Binder design against a TF-B3 domain-containing protein

A tryptophan sits on a strand of this TF-B3 domain-containing protein from Paniceae, within a hydrophobic patch flanked by a helix rich in charged residues. The starting design, an 89-residue minibinder, lays its strands across that patch.

Target: MQVCRPVLVLRKPLVMSYLSRQQNYLGITRAEYDRCFRRPGLLTADEHGGVHGRGGLPLRALDRRGVQHRMVLAHLKKTYRLRAGWGRFLRNAGVRQDDGGHVGDVVEVWAFRSPAWGTKLGLVLLHYTKEEDAQMTMEMSSRRRRSPCRQPSRLCP

Starting binder: MSESYFELVSSDFVLDAAVTERRIVILLNIPKAREVKVLVVRASDFDEEEVEKILRILARELRKTVKVSEEEIEEIKKLLKEILEEVKK

Structure prediction before any mutation:
């Protein structure tokens, strides 16, 4: 039985179409699917076939609080979609659908496999506000400067 | 992409962790309960105090379904301290 460490698969900004209550899915371009799911071998051949089959590939996702959301990864036309539980995930993350104030927020898609779930593909979906993401980026820059650091007093002015 | 991975395999659970510049993602896998629990922490928030907090959370989650020895708790603590050293780099 294979145990698979969590890996960051995809990081996307939210746009209005991903916030649409009517559409109710996260869009994934073919290029993203190929680069992040297919080429790295993240999916088995059967799973890849399931994504393209009728009904798509059902899978479980955890949010940052550990709440499970049933999702479907599916191919439609020339794109891919993560749907079904998408709206519930947004709501549990404090994201209001049809609210443009969330445009630019970041969603990270992480993937793992666990013997607890029969080695089926699982996801972790993480939402960060654009403010949270910007703050993390600032903190990363500050830590990098600290590593080959000049004296902090020069940074005071 | 600079990522580091850590794993602790025990008879009744598996801990897997990914460490990146932005965040640490920890999965607690409990096959007997068919459960996966997740903890997500900002890398900038990960310090000695956070190690102790996470250790308490993991121990509590494990004790819901399995018996956890003192040796296993120390191994988890050791793994978390290894993650802390990675974050300090």
């Amino acid at each position: 039985m294979q145990v698979c460490r969590p890996v960051l698969v995809l990081r996307k900004p939210l746009v209005m179409s991903y916030l649409s209550r009517q559409q109710n899915y996260l869009g994934i371009t073919r290029a993203e699917y190929d680069r992040c799911f297919r080429r790295p071998g993240l999916l088995t051949a059967d799973e890849h076939g399931g994504v393209h089959g009728r009904g798509g590939l059902p899978l479980r996702a955890l949010d940052r609080r550990g709440v499970q959301h049933r999702m479907v990864l599916a191919h439609l036309k020339k794109t891919y979609r993560l749907r079904a539980g998408w709206g519930r995930f947004l709501r549990n993350a404090g994201v209001r659908q049809d609210d443009g104030g969330h445009v630019g927020d970041v969603v990270e898609v992480w993937a793992f496999r666990s013997p607890a779930w029969g080695t089926k593909l699982g996801l972790v979906l993480l939402h960060y506000t654009k403010e949270e993401d910007a703050q993390m980026t600032m903190e990363m820059s500050s830590r990098r400067r600290r590593s080959p650091c000049r004296q902090p007093s020069r940074l005071c002015p | 992409m600079s990522e580091s991975y850590f794993e602790l395999v025990s008879s009744d659970f598996v801990l897997d962790a990914a460490v990146t510049e932005r965040r640490i993602v920890i999965l607690l896998n409990i096959p007997k309960a068919r459960e996966v629990k997740v903890l997500v922490v900002r890398a900038s928030d990960f310090d000695e105090e956070e190690v102790e907090k996470i250790l308490r959370i993991l121990a509590r989650e494990l004790r819901k379904t399995v018996k956890v020895s003192e040796e296993e708790i120390e191994e988890i603590k050791k793994l978390l301290k290894e993650i802390l050293e990675e974050v300090k780099k």

All structures here, and all gains, losses and ties, are computational estimates rather than measurements. Changes are always in the binder, and each variant is built on and compared with the incumbent, the best design so far.

Variant 1. L27V shortens a strand leucine that rests on the target's P6 and F112. What happens to predicted binding is that it drops sharply. Valine reaches the same two residues, so the contacts do not explain the loss.

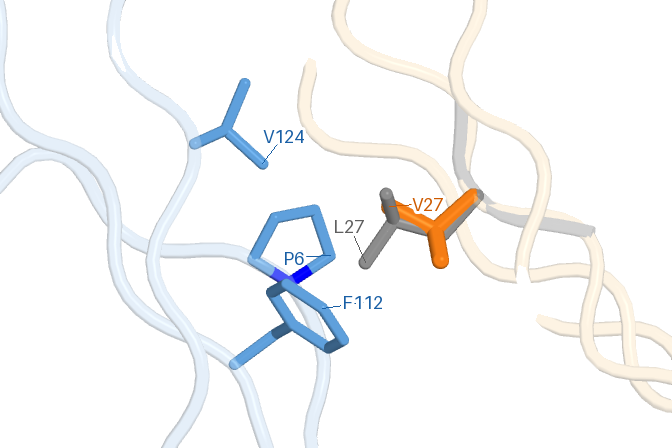
L27V beside target P6, F112 and V124, with the old side chain gray, the new one orange and target residues blue. These views use one predicted model apiece and draw its polar contacts as dashes; the text counts only contacts that most of the models share.

Variant 2. S2R+V9K replaces a loop serine and a strand valine, neither in steady contact with the target. Carrying both, the binder is predicted to bind better and becomes the incumbent. The new basic side chains find no lasting partners either, although binder D16 now meets target C4. Any benefit seems indirect and cannot be assigned to either change.

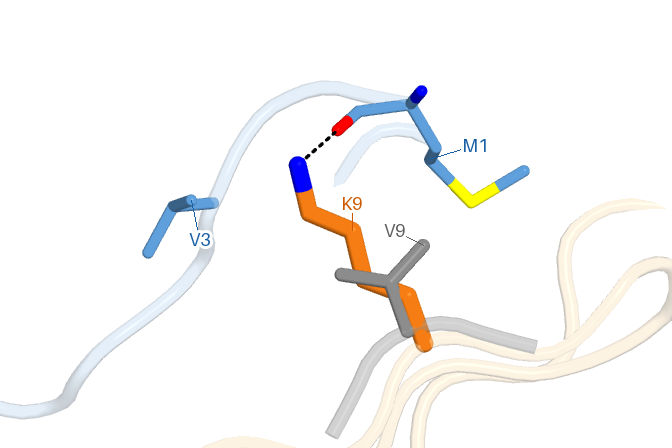
V9K with target M1 and V3.

Variant 3. D16W+E21L+N29I+V36I alters four contacts with the target: D16 against C4 and R5, E21 against M140 and paired with R144, N29 hydrogen-bonded to S114, and V36 against L62, F112 and W117. The modelled set appears to impair binding severely. The tryptophan spreads over target V3 to P6, F112 and R113, but the salt bridge and hydrogen bond disappear. Added hydrophobic surface may be poor compensation for those polar pairs.

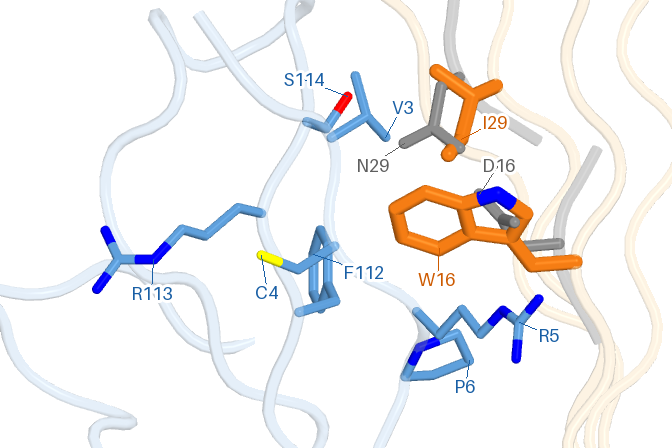
D16W and N29I with target V3 to P6 and F112 to S114.

Variant 4. In Y5I+K9E+L27V+V36A, the old Y5 lies against target R5, K9 has no steady partner, and L27 and V36 cover the patch around target F112. If tested, it is expected to come out far behind the incumbent. No reliable pose emerges, so new contacts cannot be read. L27V, damaging alone, is a plausible contributor.

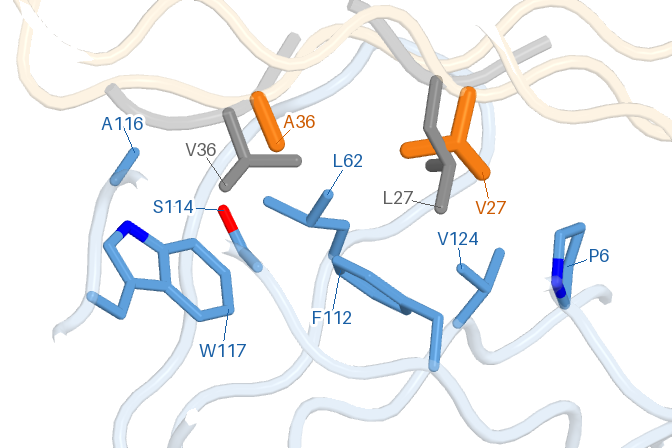
V36A and L27V near target P6, L62, F112 and W117.

Variant 5. R23T removes a strand arginine that touches target W110 and M136, pairs with E108 and hydrogen-bonds to Y128, but also lies near the positive R11. Here predicted binding gets better, and the change is kept. Threonine packs only against W110, while binder R22 takes over the E108 salt bridge. Relief of charge repulsion, with a residue well suited to strands, probably outweighs the lost contacts, including binder R42's bridge to target E139.

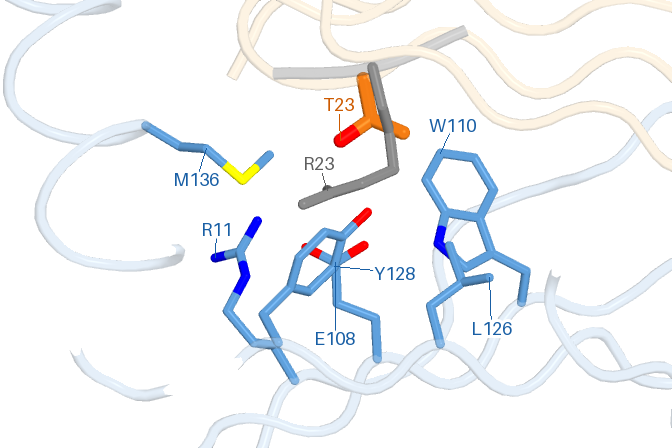
R23T with target R11, E108, W110, Y128 and M136.

Variant 6. A17K+V36S changes an alanine that grazes target P6 and the valine seated on target L62, F112 and W117. Predicted consequence: greatly weakened binding. The pose shifts, and serine gains a hydrogen bond to target S114 but loses L62, while lysine makes little contact. A small polar group may suit this hydrophobic spot poorly, though the lysine could share the blame.

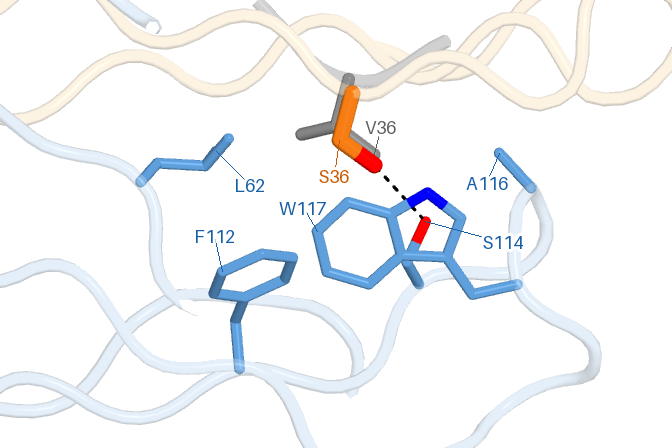
V36S with target L62, F112, S114 and W117.

Variant 7. M1W+A17E+L27F+K89Q replaces L27, on target P6 and F112, and three marginal contacts: binder M1 near target R11 and M140, A17 near P6, and K89 near R143. Predicted binding goes down steeply. Tryptophan settles on target L8 to L10 and phenylalanine adds V124, but the binder moves, losing its E21 bridge to target R144 and its V25 contact with P6. The larger rings may displace it.

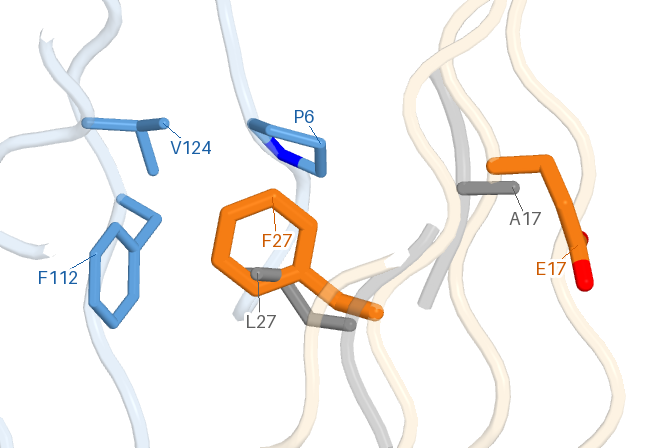
L27F and A17E with target P6, F112 and V124.

Variant 8. L27F+V40I enlarges two strand residues, L27 on target P6 and F112, and V40 on target L126. With this pair, the binder is predicted to bind far worse than the incumbent. The new side chains add target V124 and R64 respectively, yet binder V36 loses L62 and binder V38 loses V124. The extra bulk perhaps props neighbouring residues off the surface.

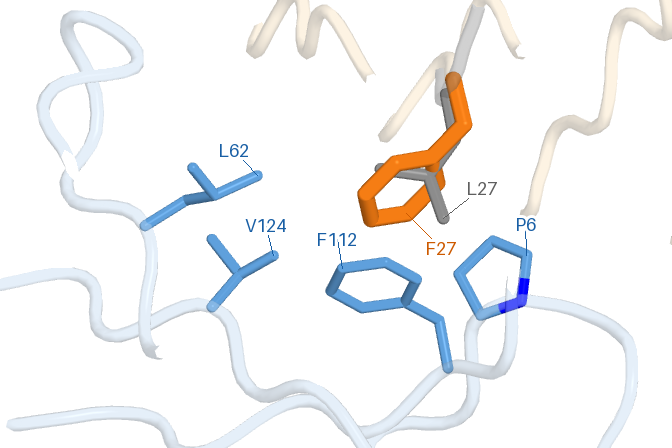
L27F with target P6, L62, F112 and V124.

Variant 9. Y5G strips away a strand tyrosine lying against target R5 and V7. In the model, this appears to leave binding essentially unaffected. Glycine only brushes R5, and binder V40 picks up target R64. The ring seems dispensable, but the incumbent stays.

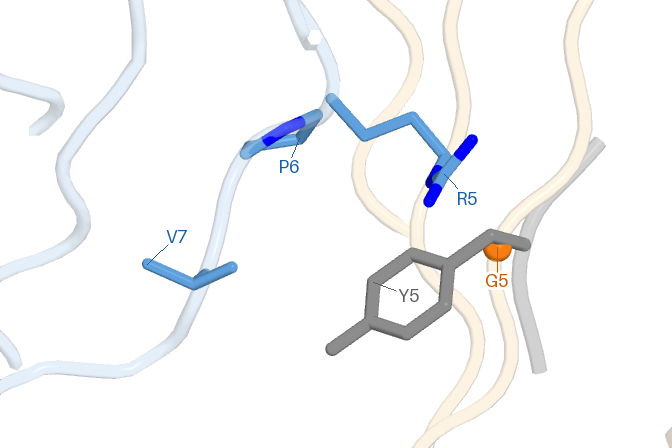
Y5G with target R5, P6 and V7.

Variant 10. S44L replaces a loop serine hydrogen-bonded to E139 on the target helix. It should come out about level with the incumbent in predicted binding, and is not kept. Leucine lies along target Q135, M136 and E139, so new packing plausibly offsets the missing hydrogen bond.

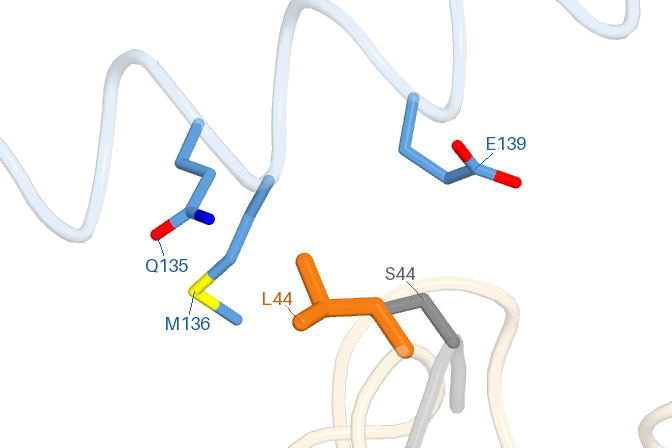
S44L with target Q135, M136 and E139.

Variant 11. E21Y+N29F+E35L+S44K changes E35, which skims target A116, and three polar links: E21 to target R143 and R144, N29 to S114, and S44 to E139. Computed binding gets much worse. Lysine forms a salt bridge with E139 and phenylalanine packs around target F112 and P115, but tyrosine retains only M140. As in variant 3, the polar bonds of binder E21 and N29 vanish together, suggesting that at least one position matters.

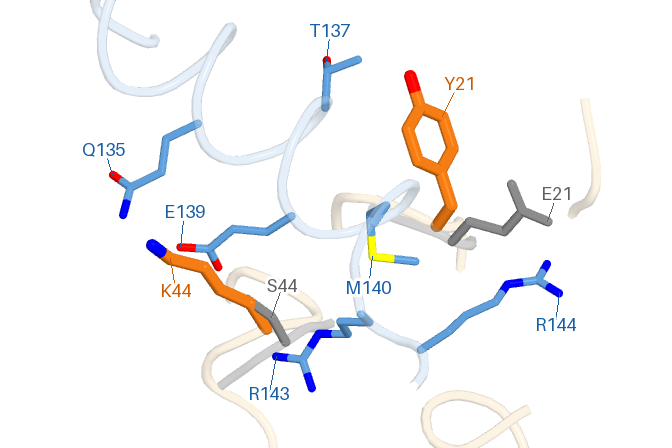
E21Y and S44K with target E139, M140, R143 and R144.

Variant 12. In E3Q+Y5G+A18G+K88R, the old E3 grazes target L8, Y5 rests on R5 and V7, A18 rests on P6, and K88 has no steady partner. Predicted consequence: strengthened binding, making this the incumbent. Glutamine hydrogen-bonds to the backbone of target L8, binder T20 gains L8 and W110, and binder T23 bonds to E108. The glycines may allow a closer fit. Y5G was neutral alone, and the other changes are not separated.

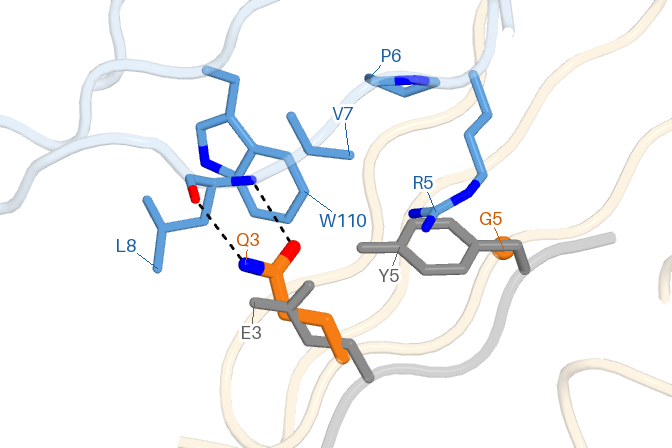
Y5G and E3Q with target R5 to L8 and W110.

Variant 13. E7Q+V14I+V25F+V36A changes E7, close to target C4; V14, on P115; V25, on P6 and W110; and V36, on L62, F112 and W117. Predicted binding goes down. Phenylalanine extends to target V124 and L126, but alanine keeps only L62, and binder L27 leaves P6. Redistributing bulk this way may unsettle the fit across the patch.

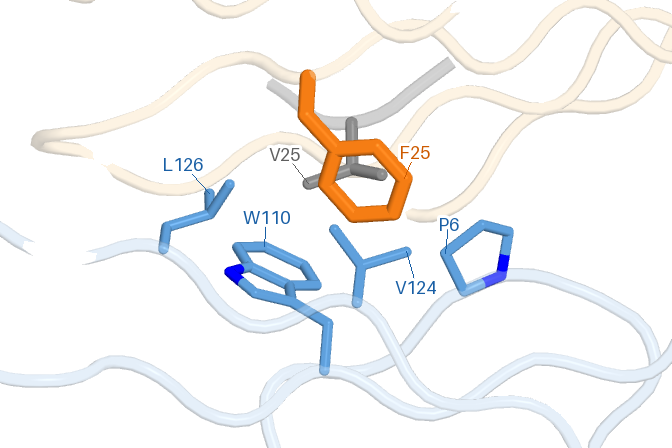
V25F with target P6, W110, V124 and L126.

Variant 14. L27S puts a small polar residue in place of the leucine on target P6 and F112. The binder is predicted to bind much like the incumbent, which stays. Serine hardly reaches P6 and loses F112. Hydrophobic contact alone therefore cannot explain this position. Valine's branched shape may have been the problem in variant 1, though the surrounding design also differs.

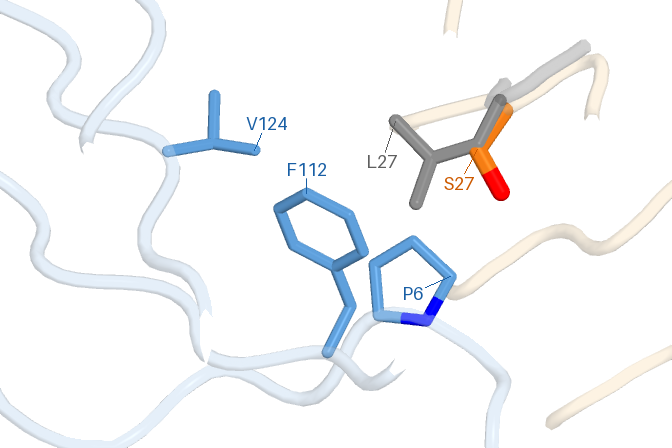
L27S with target P6, F112 and V124.

Variant 15. D16M replaces the strand aspartate against target C4 and R5. Modelled binding appears about unchanged, and the change is not kept. Methionine lies on R5 and P6, suggesting that a negative charge is unnecessary here.

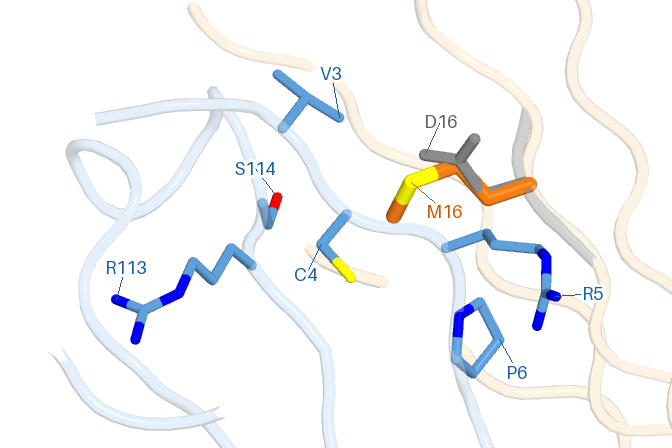
D16M with target C4, R5 and P6.

The best design overall is variant 12, carrying S2R+E3Q+Y5G+V9K+A18G+R23T+K88R. It is predicted to bind far better than the start, with a confidently modelled interface.

Final binder: MRQSGFELKSSDFVLDAGVTERTIVILLNIPKAREVKVLVVRASDFDEEEVEKILRILARELRKTVKVSEEEIEEIKKLLKEILEEVRK

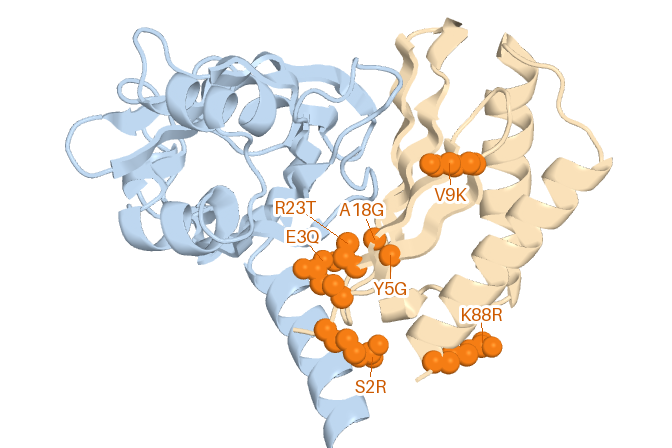
The final complex, with the target pale blue, the binder pale orange and side chains that differ from the start as orange spheres.

The predictions favor modest hydrophobic side chains across the target's strands: binder V25 on P6 and W110, V36 on L62, F112 and W117, V38 on L62, and V40 on L126. Every variant altering V36 loses ground, though always with other changes present. Binder position 27 accepts leucine or serine, whereas valine fares badly, as do both combinations containing phenylalanine.

Around that patch, they favor polar partners: binder E21 for target R144, R22 for E108 and D133, N29 for S114, and Q3 for the L8 backbone. The best-isolated gain is small, neutral threonine replacing arginine at binder position 23, near target R11. Binder positions 5, 16 and 44 allow some latitude. The things to avoid appear to be crowding the patch with large rings and trading the polar bonds of E21 and N29 for more hydrophobic contact.